Fitting an antibody to the helices and loops of Mini-ribonuclease 3

The site on Mini-ribonuclease 3 from Eubacteriales poses a problem of mixed chemistry. Its helices and loops set aromatic and aliphatic side chains among carboxylates and amides, so a binder has to cover greasy surface without stranding polar groups away from water.

The target sequence is: MIIPFFTVDLREASASVLAYIGDSVYELYVRCHVAEKFSTSSGKMHKHTIKYSSATSQAVAMRALEKELTEEEDKYYRRGRNSNPNSMSKNAAPADYMEATGFESLLGYLFLDNQNARMEYIISKAFEYIDSQNKG

The starting binder is an antibody Fv: VH: QVQLQESGPGLVKPSQTLSLTCSFSGFSLSVAFFQAGWIRQPSGKGLEWLAHIRSNDKTYYNPSLKSRLTISKDTSKNQVSLKITSVTAADTAVYFCAHLTLLLKSFVYWGQGTLVTVSS VL: DIQMTQSTSSLSASVGDRVTITCRASQSISNNLNWYQQKPGKAVKLLIYYASRLESGVPSRFSGSGSGTDYTLTISSLQQEDFATYFCQQSGGLPFTFGQGTKLEIK

A model of the two together, with the target as the first chain:
């Protein structure tokens, strides 16, 4: 597998680039988790996938994770969270959309900075927080 | 900081069961995508993967040791354990526990190892 | 089983030298190759994963390259702390297998 952003300088990568990458990486982990846990038709797996990948769910996870971030992680989270001030979102709550973008930017940073183990830990905690909020 | 620490008996007699425990700090074993395993190194020799376990309790074993291996985890104690039955002198080695990543399957965090000697 | 071969078991070099360690797989492993550093009495350290990705916190003098069956670890300017044994490991299939190791000795 070739990693297409191998030459990207993190100091120069925009928040939108980081969130774009982080969205894709997070979605991969969500789909692997759902497929392992719920081995059903693709339509039913899609409904389970949205449980973790929605902006509302990502916001739940990010708010709970905020105290666990390093200074550098917080920097990249905040860059993503603040990247779309007053942008029109669809029907999602603006605060949730901003938190979700921050979460994706954080994951994009960890992926591109070769912090694979830390990224997997953060995603795992995110699932834990989302599951506890839904109780089930 | 993630840290792993092996604990073992040091000396085991032939035919007995070798039991090893790996304690994790800075990382919860109850999270999704957790994987950890055991690698051993006989004196002056290379590394041999033995087993690993996932967060969903799925287990993977090196077929060269046949069914002598049992890997398990205890999330309440934040520990991963390995048992090797019917040990012989060939099981004398330094035993390492390590954290295995899911996506690219690398052993990213290792313990310092514990020496186990099988001797009469 | 996928066999991993490090043809050089021992290598001597001086501080400042460029050092190259090779590893060959018995079949293609599609860049699913990791490099580790081992020093006596210490935890094993991951250096490189996925053939060429430098682990966080590893000095940039370490690099990995290769594809298919042939892989290389390079140390661009050897330091005293780099004397150790280096292992390649494939993660392309179970059982996971390691090369025999290359011991790097500093003159």

HC and LC mark the binder's heavy and light chains, each numbered sequentially rather than by an antibody scheme, and residues without either label belong to the target. Every structure and binding outcome here is computed, and none is measured. Each round makes a mutation in the parent, the best design so far.

Round 1 tries HC Phe33Gly, which is predicted to impair binding. In the parent, this CDR-H1 ring lies against the target's helical residues Tyr29, His33, Ile123, Ser124 and Phe127. The glycine variant cannot be placed reliably, so its contacts are unknown, but removing the ring probably gives up a well-buried surface and loosens the loop. The parent stays.

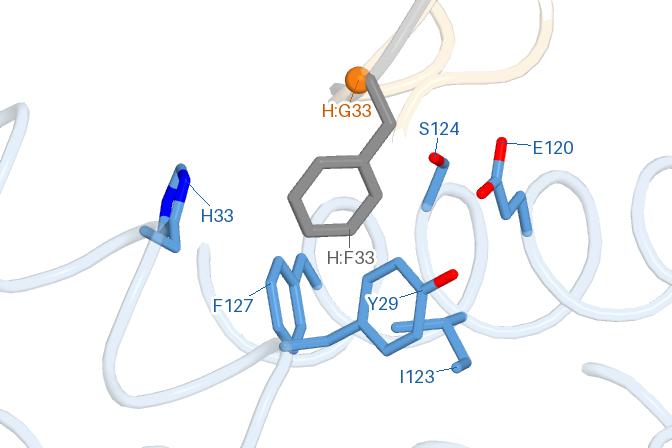
HC Phe33Gly is laid onto the parent's pose, with the old side chain gray, the new residue orange and target residues, including Tyr29, His33 and Phe127, blue. Each close-up shows one of several predicted models, with close polar atoms joined by dashes; the discussion ignores those that don't recur across predictions.

Bearing HC Leu102Phe in round 2, the binder is predicted to hold the target far more strongly. The leucine, in CDR-H3, contributes a backbone hydrogen bond to Glu120. Phenylalanine keeps that bond and also reaches Tyr29 and Cys32. A broad, flat ring seems to suit this helical surface well enough to outweigh the loss of the hydrogen bond from HC Asn56 to Glu36. This variant becomes the parent.

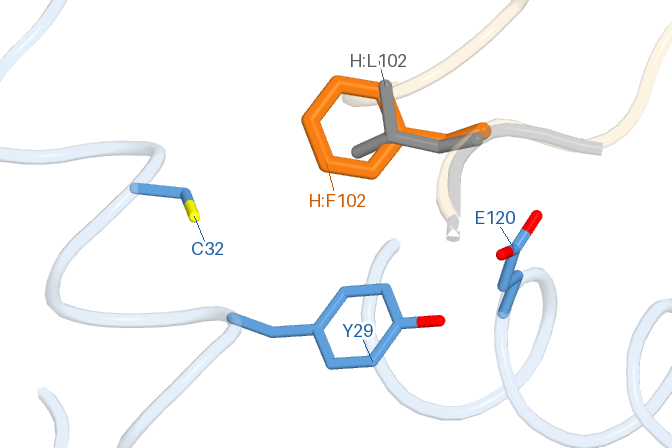
HC Leu102Phe is shown with target Tyr29, Cys32 and Glu120.

Swap in HC Leu104Phe for round 3 and the result is a stronger predicted binder. This CDR-H3 side chain goes from touching Met1 and Ile3 to touching Ile3 and Asn116, while LC Arg53 gains a hydrogen bond to Asn114. The ring may help by bridging the target's N-terminus and the helix that begins near Asn116. The mutation is carried forward.

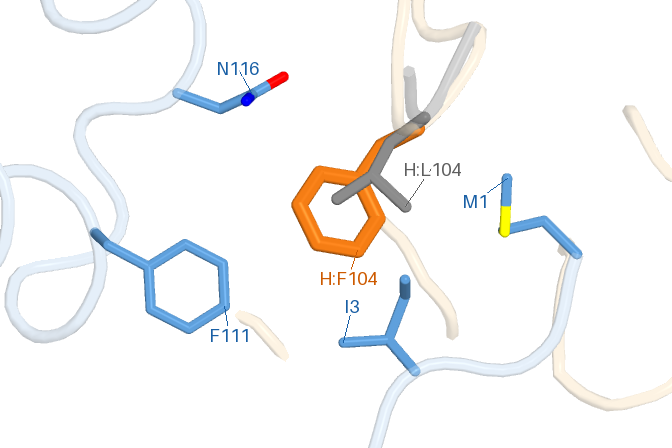
HC Leu104Phe is shown with target Met1, Ile3, Phe111 and Asn116.

If LC Tyr50Pro, the mutation of round 4, is tested, it is expected to come out ahead of the parent. The CDR-L2 tyrosine hydrogen-bonds to the backbone of Met1 and Ile3 and rests on Ile2 and Ile3. Proline makes no lasting contact, and HC Leu103 also loses touch with Ile3. In exchange, LC Tyr49 gains hydrogen bonds from its own backbone to Asn114 and to the backbone of Asn116, and LC Arg53 bonds to the backbone of Phe111. A small, rigid residue may let its neighbors settle better against the target. The proline is kept.

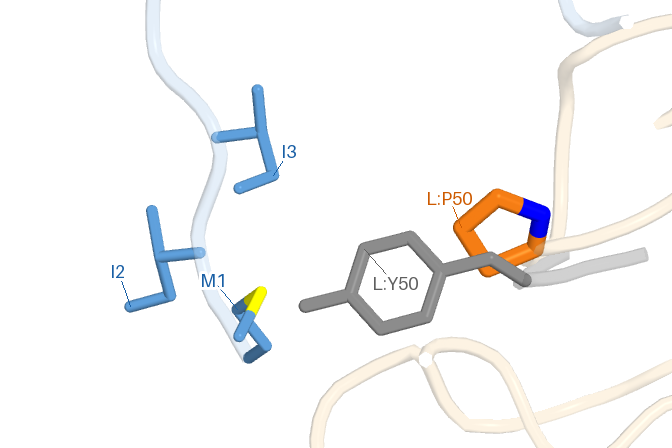
LC Tyr50Pro is shown with target Met1, Ile2 and Ile3.

For HC Phe104Thr in round 5, predicted affinity declines from the parent's. The ring now lies against Ile3, Phe111 and Asn116, whereas threonine offers just a hydrogen bond to Asn116. That bond, which must compete with water, apparently cannot repay the lost packing. Phenylalanine remains.

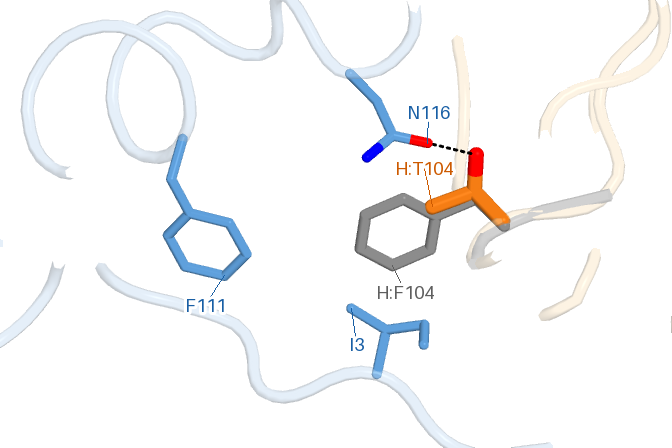
HC Phe104Thr is shown with target Ile3, Phe111 and Asn116.

Round 6 looks at LC Leu54Tyr, which impairs modelled binding. With leucine, this CDR-L2 position hydrogen-bonds through its backbone to Asn114, but tyrosine only grazes that residue. LC Tyr49 also loses the bonds it gained in round 4. The bulkier side chain probably shifts the loop, a reminder that backbone contacts can depend on side chains. The parent is unchanged.

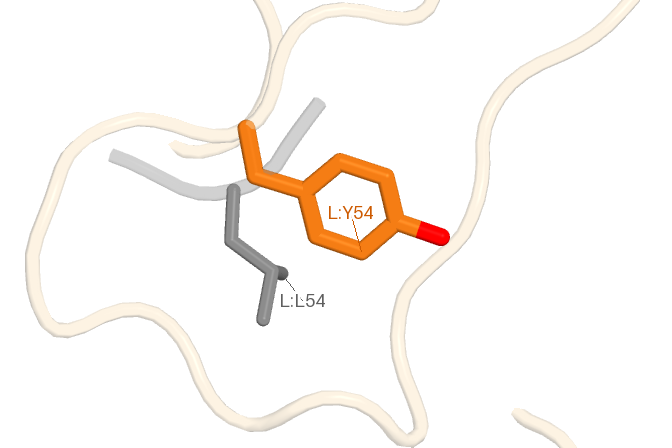
LC Leu54Tyr is shown with no target residue close enough to be drawn.

Bearing HC Phe102Tyr in round 7, the binder has about the same predicted strength. Tyrosine preserves the packing against Tyr29 and Cys32 and the backbone bond to Glu120, and adds a hydrogen bond to Glu36. The cost of stripping water from a hydroxyl and a carboxylate may cancel what that bond earns. The parent keeps phenylalanine.

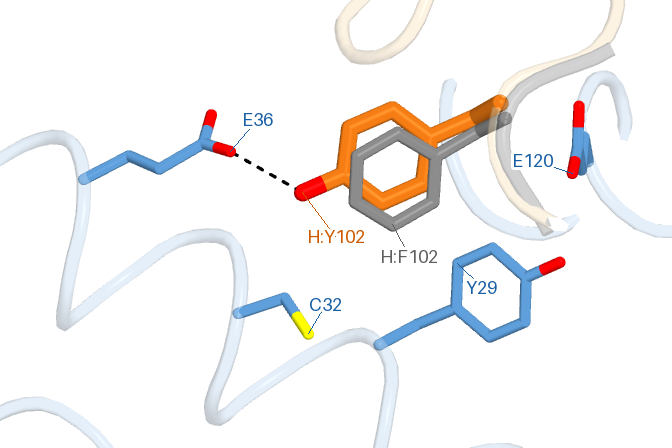
HC Phe102Tyr is shown with target Tyr29, Cys32, Glu36 and Glu120.

Swap in HC Phe102Val for round 8 and the binder ends up far weaker in the prediction. Valine keeps the backbone bond to Glu120 and leans on that residue, but no longer reaches Tyr29 or Cys32. Elsewhere, HC Phe104 trades Asn116 for Met1, HC Phe33 picks up Ile123, and HC Asn56 regains its bond to Glu36. These adjustments seem a poor substitute for the ring, and the mutation is dropped.

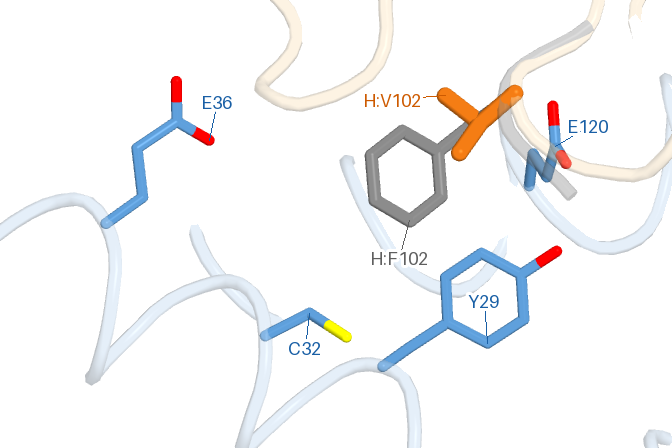
HC Phe102Val is shown with target Tyr29, Cys32, Glu36 and Glu120.

If round 9's HC Phe27Pro is tested, it is expected to come out roughly level with the parent. Either residue at this CDR-H1 position sits against Tyr121, and with proline HC Phe33 also touches His33. The contact with Tyr121 apparently does not need an aromatic partner. The parent stays.

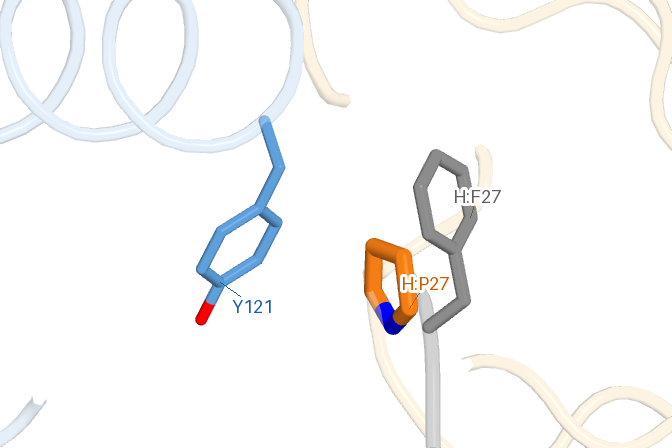
HC Phe27Pro is shown with target Tyr121.

For LC Tyr49Phe in round 10, computed affinity shows no real departure from the parent's. Without its hydroxyl, this framework residue stops bonding to the backbone of Asn114 and Asn116. It still lies against both and keeps its own backbone bond to Asn114, which suggests that the ring and main chain do most of the work. Tyrosine is retained.

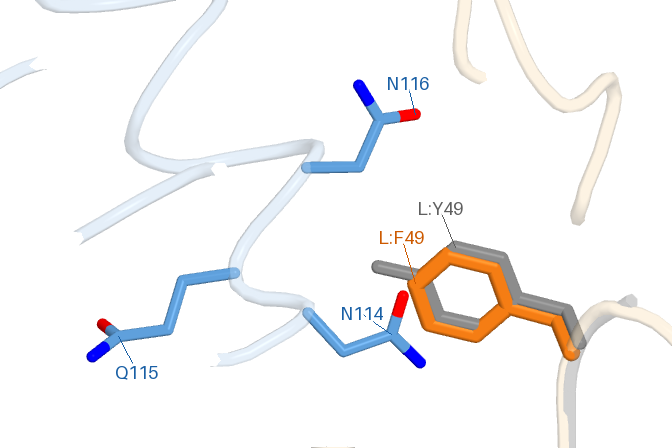
LC Tyr49Phe is shown with target Asn114, Gln115 and Asn116.

Round 11 tries HC Val31Leu, which improves predicted binding. Valine in CDR-H1 touches only Ser124, while the longer leucine spans Tyr121, Ser124 and Lys125, and HC Phe33 gains contact with Ile123. The likely benefit is fuller coverage of this helix face, where even lysine offers a nonpolar stretch of side chain. This variant becomes the parent.

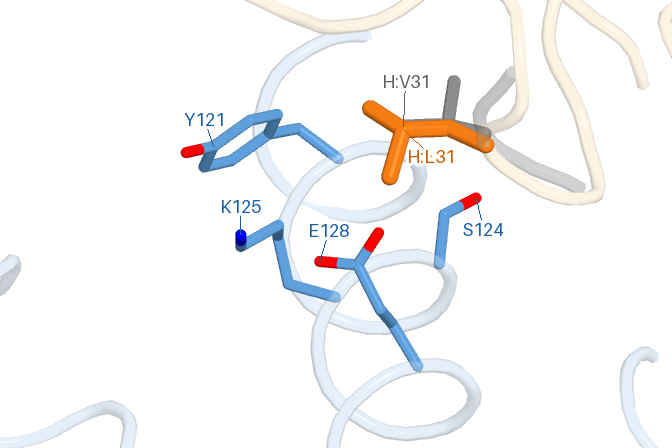
HC Val31Leu is shown with target Tyr121, Ser124, Lys125 and Glu128.

Bearing HC Phe102Pro in round 12, the binder is predicted to bind far less strongly. No trustworthy pose emerges, so the explanation rests on the parent's contacts. Proline removes the aromatic ring that meets Tyr29 and Cys32. It also constrains the loop and lacks a backbone NH, either of which could break the bond to Glu120. The mutation is set aside.

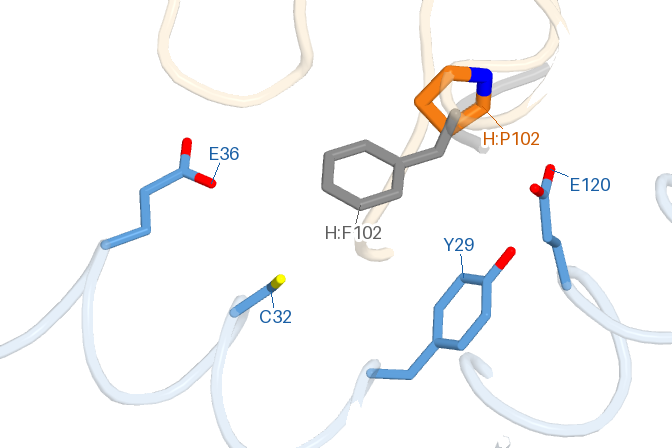
HC Phe102Pro is shown with target Tyr29, Cys32, Glu36 and Glu120.

Swap in HC Phe104Tyr for round 13 and the binder is predicted to bind much like the parent. Tyrosine stays against Asn116 but gives up Ile3 and Phe111. The contacts do not explain why that loss costs so little, though an aromatic ring beside Asn116 may be what matters most here. Phenylalanine stays.

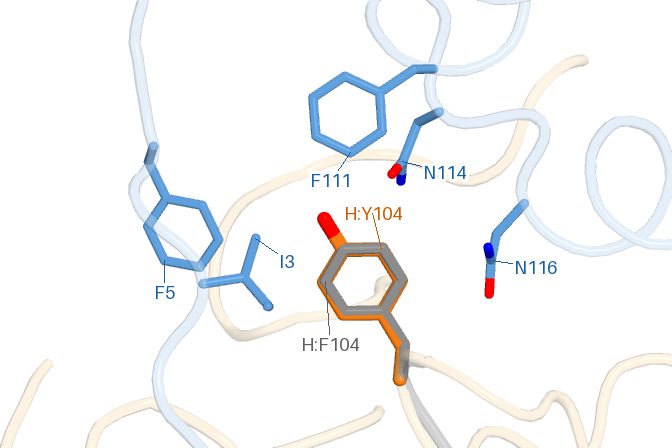
HC Phe104Tyr is shown with target Ile3, Phe5, Phe111, Asn114 and Asn116.

If HC Val108Leu, from round 14, is tested, it is expected to fall behind the parent. Both side chains touch Ala117 from CDR-H3, but with leucine the neighboring HC Tyr109 loses its own contact with Ala117. The extra bulk may crowd a spot that valine already fills. Valine is retained.

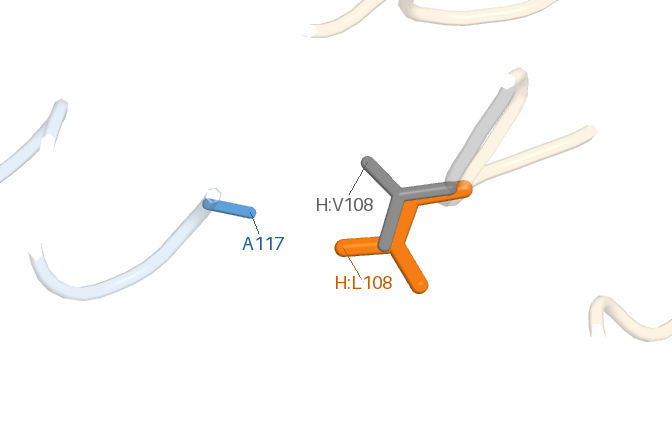
HC Val108Leu is shown with target Ala117.

The best design overall is the parent established in round 11, which carries HC Val31Leu/Leu102Phe/Leu104Phe and LC Tyr50Pro. It is predicted to bind far better than the start, and its interface is modelled with confidence.

Its sequence is: VH: QVQLQESGPGLVKPSQTLSLTCSFSGFSLSLAFFQAGWIRQPSGKGLEWLAHIRSNDKTYYNPSLKSRLTISKDTSKNQVSLKITSVTAADTAVYFCAHLTFLFKSFVYWGQGTLVTVSS VL: DIQMTQSTSSLSASVGDRVTITCRASQSISNNLNWYQQKPGKAVKLLIYPASRLESGVPSRFSGSGSGTDYTLTISSLQQEDFATYFCQQSGGLPFTFGQGTKLEIK

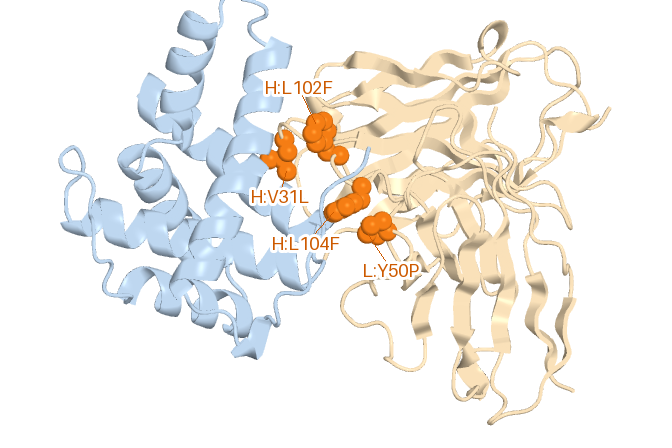
The whole final complex is shown with the target pale blue, the binder pale orange and the side chains that differ from the start as orange spheres.

Against this target, the predictions favor heavy-chain aromatic rings supported by backbone hydrogen bonds. HC position 102 matters most among those tried. It wants phenylalanine or tyrosine against Tyr29 and Cys32, with its backbone bonded to Glu120, and does far worse with leucine, valine or proline. HC position 104 prefers an aromatic ring beside Asn116 to leucine or threonine, and HC Phe33 is best left against Tyr29, Ile123 and Phe127. Aliphatic size is a local choice, with leucine favored at HC position 31 and valine at HC position 108, while HC position 27 accepts phenylalanine or proline.

On the light chain, the predictions favor a close fit around Asn114 and Asn116, with an aromatic ring at LC position 49, proline rather than tyrosine at 50, and leucine rather than tyrosine at 54. Extra hydroxyl hydrogen bonds bring no clear predicted gain at HC position 102 or LC position 49, and trading a well-packed heavy-chain ring for such a bond is a move to avoid.